# Nanobody substitutions at the surface of MJ0717

The target was the uncharacterized protein MJ0717 from Methanocaldococcus jannaschii.

Target sequence: MIFNEYEEFCKKMDECIEKYKGKFGCIVTFNGFVREYDLKDGEKVPSKGMKIDEDILEKLKLVIEEAKNKFDVIDILFYHNTGFLSIGERIASIAVFARHRKEGFEALEYIINEMKKYH

Starting nanobody, numbered sequentially along the chain: EVQLVESGGGLVQPGGSLTLSCAASGFTFSFSMMAWYRQAPGKKRELVAGIMMGGSTRYMDSVKGRFTISRDNAKNSVYLQMNSLRAEDTAVYYCAAFLFSSSGTYRLIDYWGQGTLVTVSS

This is the structural model for those sequences.
Amino acid sequence: MIFNEYEEFCKKMDECIEKYKGKFGCIVTFNGFVREYDLKDGEKVPSKGMKIDEDILEKLKLVIEEAKNKFDVIDILFYHNTGFLSIGERIASIAVFARHRKEGFEALEYIINEMKKYH
Amino acid sequence: EVQLVESGGGLVQPGGSLTLSCAASGFTFSFSMMAWYRQAPGKKRELVAGIMMGGSTRYMDSVKGRFTISRDNAKNSVYLQMNSLRAEDTAVYYCAAFLFSSSGTYRLIDYWGQGTLVTVSS
């Protein structure tokens, strides 16, 4: 499930913890934020923020569904921000509900790598 | 009322072809992302192919080069052309629509069809 509002992602986390009680052994999470610097040819430069188009939500929906096909995970919750993001703003939050940590880490890594293609 | 009605399923031999259709109503079709899913017996429902509002597509690896998703916004319809069918393609195929909420929250709302059975057997 994908959200553009962080509070809705948080509410759904609480719901899924109860819904999947006893089914998951771990929840693996990622939280991305705008840093005060970017990397240009391996060098730190001052950040001017990030621009994220709203169509990223369509792309990430398909990434999530592909990850569910590829990895034996229970569910995936995904928040992504859109518009212009200033330094320190949250870019994304991802939660993978998994029986065991190996498939949870693998799914999360896949999702992050695919997501970064749209940044 | 949102409705998604699949058709075109049936029995086909390995190596054969089928075209699935999904007729959509009750929403602005051109502002939707559309997808085909399938569910085989004893398996979880899985994404087969998706098509974005702008026409960009994405496929599961096992169907790339064999299946083609397309949309016709004038007919409010999405299609799945399935070629070189294999026994493992046997499943109930579902049409899905994902709509953005316009009411102050950018959230995808999922709508599902009833499914159409595809059987690939000798």

All structures and outcomes described here were predicted by a model, and binding was never measured.

## M33I, F100L, T105G and R107Y

The first design combined M33I in CDR1 with F100L, T105G and R107Y in CDR3, and it outperformed the start in silico. Where Arg107 had only grazed the target's N-terminal strand, Tyr107 formed a backbone hydrogen bond with its Ile2 and lay against Phe3, Asn4 and Leu57. Ile33 kept methionine's contacts with target Glu58, Lys61 and Leu62, while Leu100 and Gly105 gave up packing. The tyrosine may have outweighed those losses, but its effect was not isolated. All four substitutions were carried forward as the current lead.

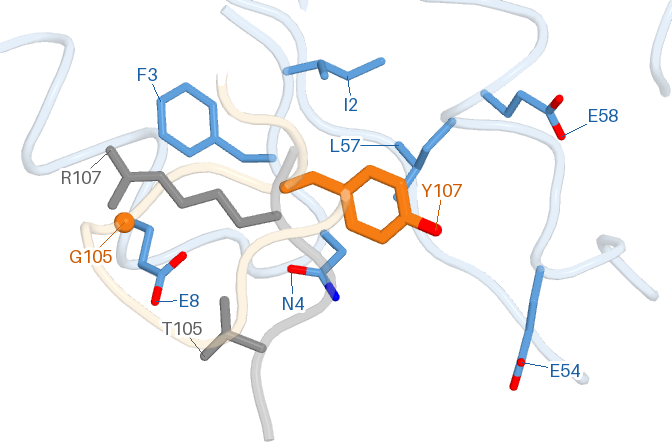
R107Y and T105G near target Ile2, Phe3, Asn4 and Leu57, with old side chains gray, new ones orange and target residues blue. Dashes in these pictures mark polar contacts in a single prediction; only those that persist from model to model count as bonds in the text.

## G105S

G105S in CDR3 was predicted to be harmless. Glycine had brushed target Phe3 and Glu8, whereas serine made a backbone hydrogen bond with target Asn4. Packing lost elsewhere may have offset this bond, and the current lead kept glycine.

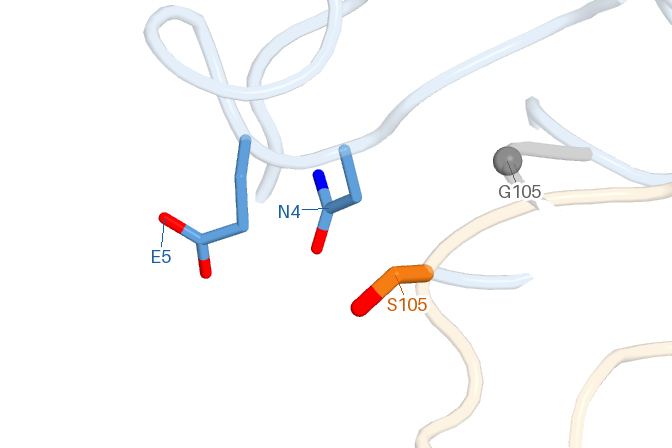
G105S beside target Asn4 and Glu5, with the old binder laid onto the new pose.

## G50V

The calculation strongly disfavored G50V in CDR2. Gly50 had sat just within reach of target Leu62, and with valine the model could not place the nanobody reliably. A branched side chain may not fit there, although no contacts were available to confirm this.

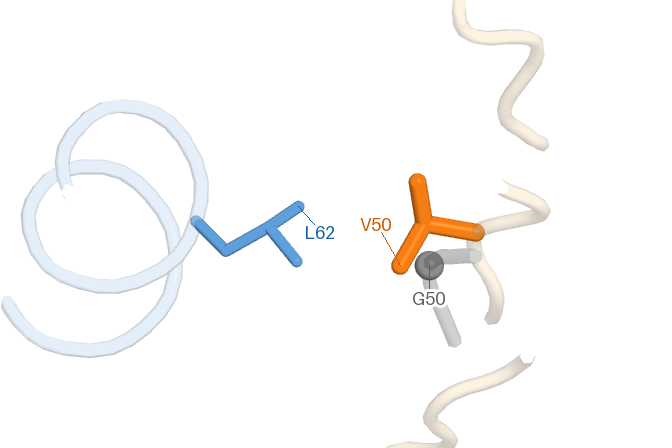
G50V beside target Leu62.

## M53S and L108D

Pairing M53S in CDR2 with L108D in CDR3 was predicted to be helpful. Ser53 retained methionine's backbone hydrogen bond to target Glu58 and added one from its hydroxyl, a good partner for a carboxylate. Binder position 108 moved from target Lys61 to Met1, and binder Asp110 lost its salt bridge to that lysine. In this arrangement, Tyr106 paired with the backbone of target Ile2, while Tyr107 lay against target Glu58 and Lys61. Both substitutions entered the current lead, their separate effects unknown.

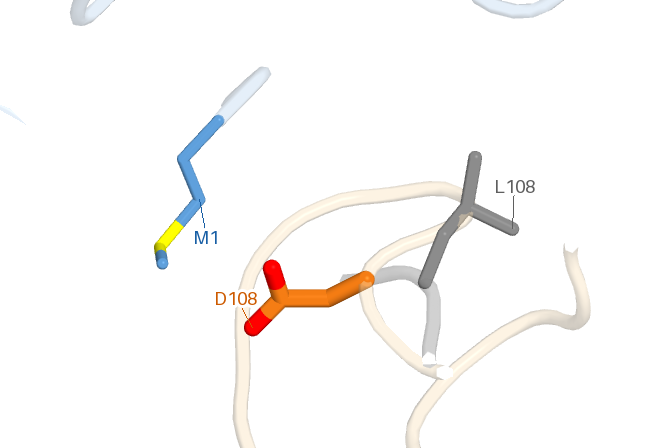
L108D beside target Met1, with the old binder laid onto the new pose.

## S53K, G54E, Y106L and Y107Q

A design carrying S53K and G54E in CDR2 and Y106L and Y107Q in CDR3 underperformed the current lead in silico. Lys53 traded serine's hydrogen bonds to target Glu58 for a salt bridge, but binder Glu54 brought a like charge near that same carboxylate. Leu106 lost the backbone bond to target Ile2, and Gln107 left the target helix for Phe3. Repulsion and lost hydrogen bonds could both have contributed.

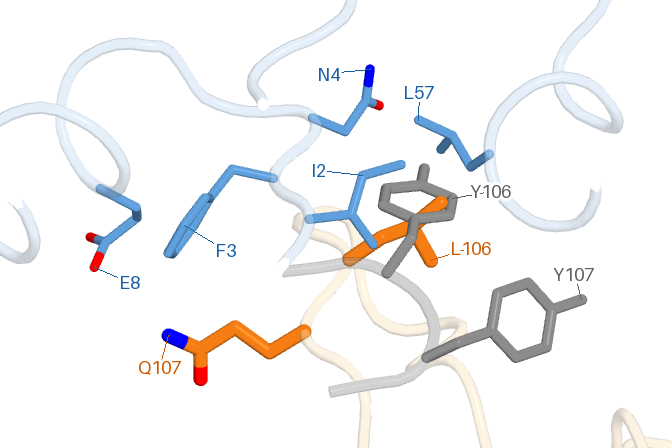
Y106L and Y107Q near target Ile2, Phe3, Asn4 and Leu57, with the old binder laid onto the new pose.

## R58K, F98Y, Y107K and D108W

With R58K in CDR2 and F98Y, Y107K and D108W in CDR3, the nanobody was much less likely to bind, by the model. Lys58 preserved arginine's salt bridges to target Glu66 and Glu114 but lost the hydrogen bond to Tyr118. Tyr98 no longer reached target Glu65. Trp108 took over the contacts with target Glu58 and Lys61 that Lys107 abandoned, suggesting a costly loop rearrangement, though no single substitution could be blamed.

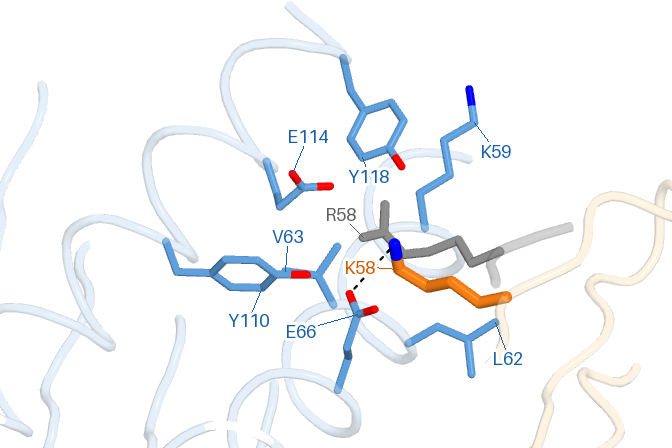
R58K among target Leu62, Val63, Glu66, Glu114 and Tyr118.

## M52T, S53T, F98M and Y106A

Together, M52T and S53T in CDR2 and F98M and Y106A in CDR3 roughly matched the current lead in silico and were not retained. Thr53 preserved serine's hydrogen bonds to target Glu58, while Thr52 and Met98 touched less of the helix than their predecessors. Ala106 met only target Phe3, and binder Tyr107 lost its helix contacts. The contacts did not explain why these losses cost so little.

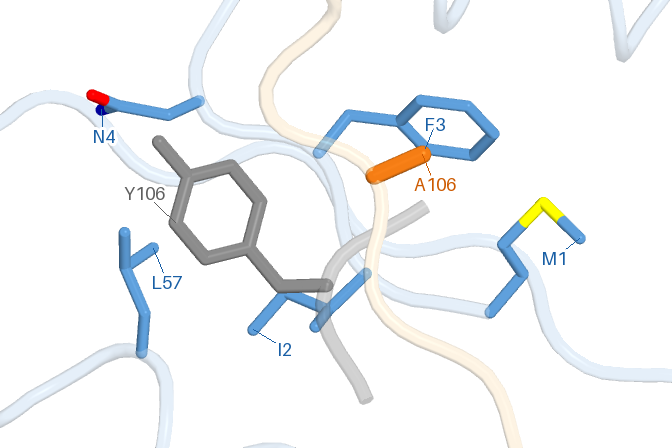
Y106A near target Ile2, Phe3, Asn4 and Leu57.

## F98M and Y106I

The CDR3 pair F98M and Y106I was neither favored nor disfavored, leaving the current lead unchanged. Met98 held on to target Lys61 but released Glu65. Ile106 exchanged tyrosine's contacts with target Ile2, Asn4 and Leu57 for Phe3, and binder Gly104 gained a backbone bond to target Asn4. The loop appeared to have several comparable ways of meeting the strand.

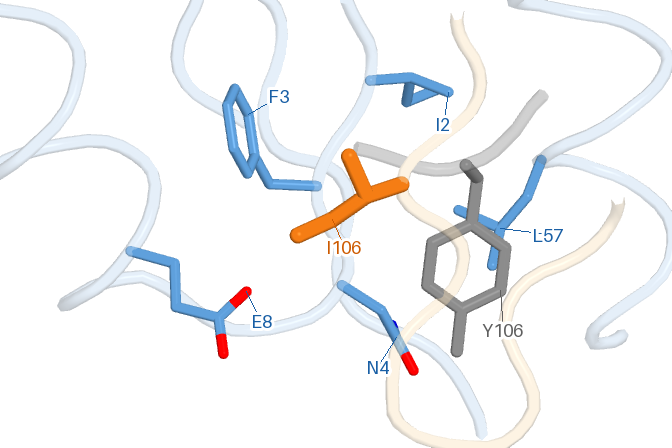
Y106I near target Ile2, Phe3, Asn4 and Leu57.

## R58L

R58L in CDR2 was predicted to be harmful. Leucine still rested against target Leu62 but could not replace arginine's salt bridges to target Glu66 and Glu114 or its hydrogen bond to Tyr118. The pose shifted, and framework Tyr37 and Leu47 lost their hydrogen bonds to target Glu65 and Asn69. Arginine's charged tip therefore seemed to anchor the nanobody at this acidic patch.

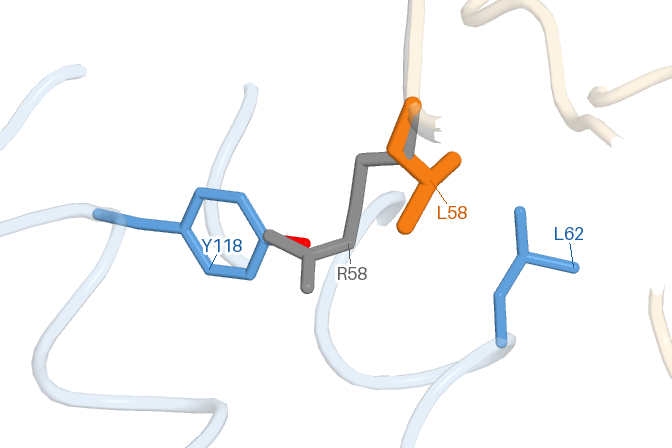
R58L near target Leu62 and Tyr118, with the old binder laid onto the new pose.

## Y106V and Y107E

Replacing two CDR3 tyrosines through Y106V and Y107E made little computed difference, and the current lead stood. Val106 touched target Ile2 and Lys61 without the former backbone bond, and Glu107 kept no lasting contact. New salt bridges from binder Asp108 and Asp110 to target Lys12 and Lys61, respectively, may have compensated.

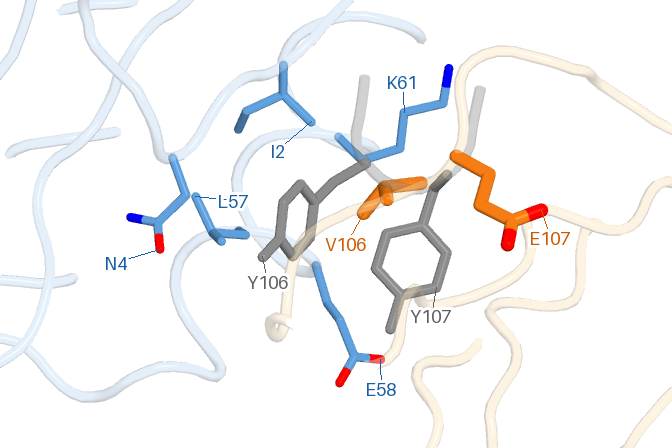
Y106V and Y107E near target Ile2, Leu57, Glu58 and Lys61.

## S32T

S32T in CDR1 was neutral in the calculation and was not adopted. Serine and threonine both only skimmed target Glu58, so the added methyl group probably had little to act on.

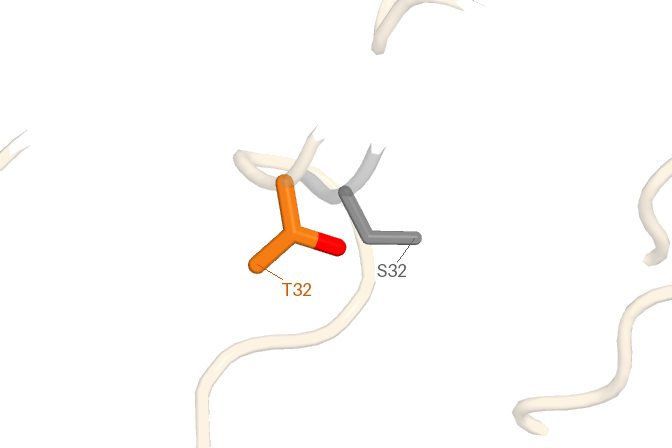
S32T, with no target residue close enough to be drawn.

## G105Y and Y107W

The CDR3 substitutions G105Y and Y107W were disfavored by the calculation. Unlike glycine, Tyr105 reached target Glu5 and Glu8 and bonded to the backbone of Asn4. Trp107 lost tyrosine's hold on target Lys61 and took over the backbone bond to Ile2 from binder Tyr106. The extra bulk apparently rearranged the loop, though the contacts alone did not explain the penalty.

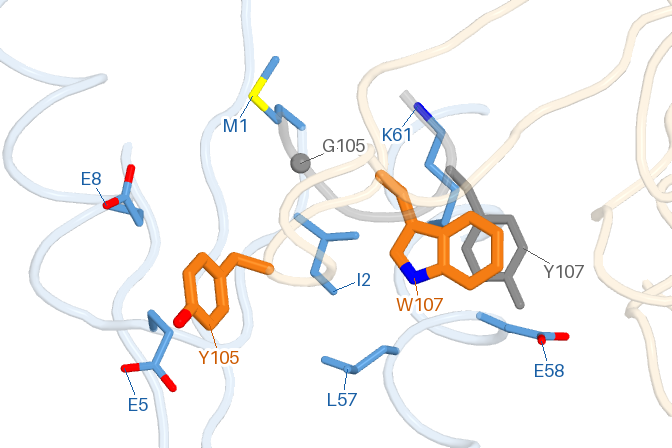
G105Y and Y107W near target Ile2, Glu5, Glu8, Glu58 and Lys61.

## G50Y, G54R, R58M and Y106H

Combining G50Y, G54R and R58M in CDR2 with Y106H in CDR3 gave a design that greatly underperformed in silico. No dependable binding geometry emerged. Crowding near target Leu62 and loss of the binder's Arg58 salt bridges were plausible causes, given G50V and R58L.

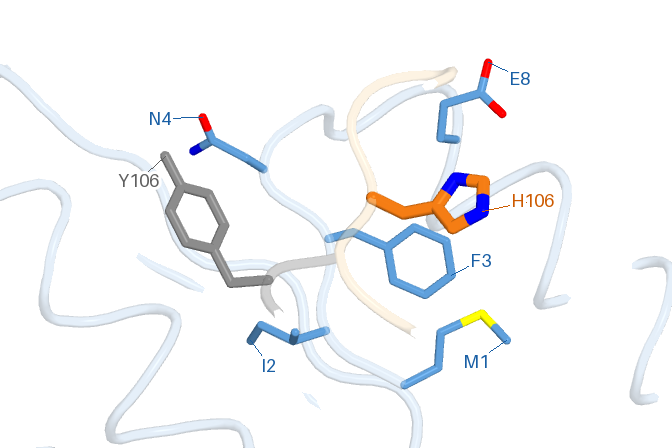
Y106H near target Ile2, Phe3 and Asn4, with the old binder laid onto the new pose.

## M52T

On its own, M52T in CDR2 made the nanobody more likely to bind, by the model, and it joined the current lead. Threonine kept methionine's contacts with target Glu58 and Lys59 but not Leu62. Binder Ser56 now reached target Lys59, and Tyr107 gained a hydrogen bond to target Glu58, although framework Asp61 approached the like-charged target Glu66. The shorter side chain may have let its neighbors settle against the helix, a benefit perhaps masked by the accompanying substitutions in the earlier combination.

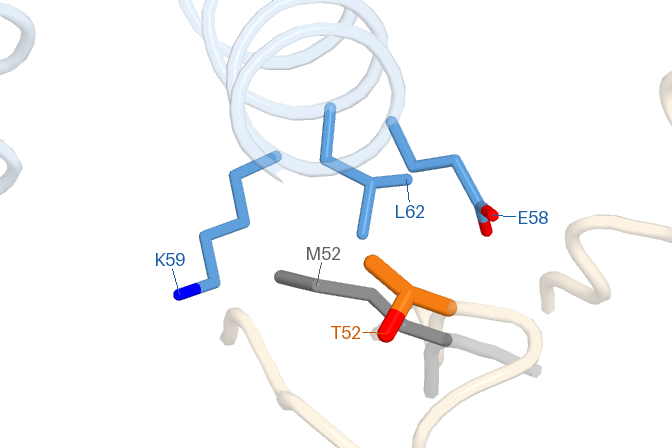
M52T beside target Glu58, Lys59 and Leu62.

## F98M

F98M alone in CDR3 was predicted to be harmless, and the current lead kept phenylalanine. Methionine lay against target Lys61 and Glu65 just as the ring had, suggesting that aromaticity was dispensable here.

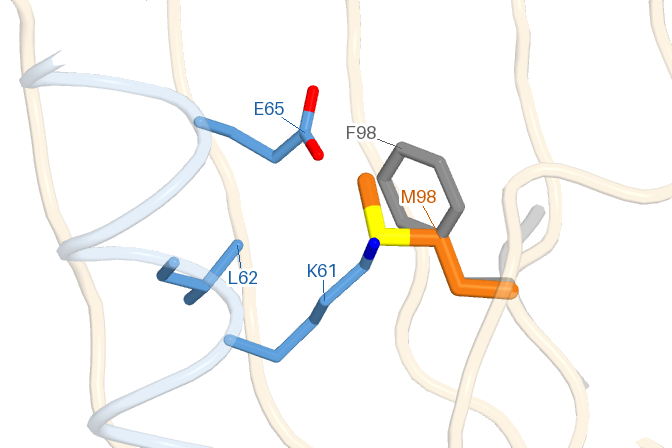
F98M beside target Lys61, Leu62 and Glu65.

## I33K and Y107L

I33K in CDR1 with Y107L in CDR3 was predicted to be very harmful, and the model found no trustworthy placement. Ile33 had nestled against target Glu58, Lys61 and Leu62, where lysine would risk burying a positive charge beside another. Leu107 also lacked a side-chain donor to replace tyrosine's hydrogen bond to target Glu58. Either substitution could have been responsible.

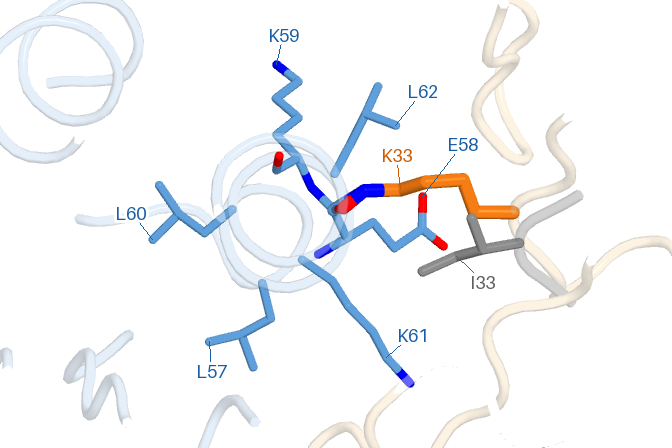
I33K near target Glu58, Lys61 and Leu62.

## The final design

The best design carried M33I, M52T, M53S, F100L, T105G, R107Y and L108D, and it far outperformed the start in silico.

Final sequence: EVQLVESGGGLVQPGGSLTLSCAASGFTFSFSIMAWYRQAPGKKRELVAGITSGGSTRYMDSVKGRFTISRDNAKNSVYLQMNSLRAEDTAVYYCAAFLLSSSGGYYDIDYWGQGTLVTVSS

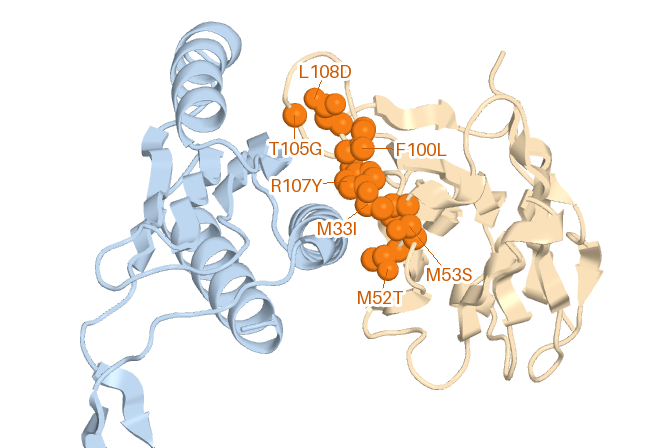
The final complex, with the target pale blue, the binder pale orange and side chains that differ from the start as orange spheres.

## What the target wants from a binder

The predictions favored a binder fitted closely along the target helix from Leu57 to Lys70. The clearest preferences were in CDR2: glycine at 50 beside target Leu62, threonine over methionine at 52, and arginine at 58 facing target Glu66, Glu114 and Tyr118. A hydrophobic residue at binder position 33 and a small hydroxyl side chain at 53 were supported only in combinations. Position 98 accepted phenylalanine or methionine, while framework Tyr37, Lys44, Leu47 and Asp61 supplied polar contacts farther along the helix.

In CDR3, Tyr106 and Tyr107 spanned the target's N-terminal strand and the helix, although some replacements were tolerated. The predictions argued against bulk at binder position 50 and against removing the charge at 58. With less certainty, they also disfavored lysine at 33, an acid at 54 and tryptophan at 107 or 108.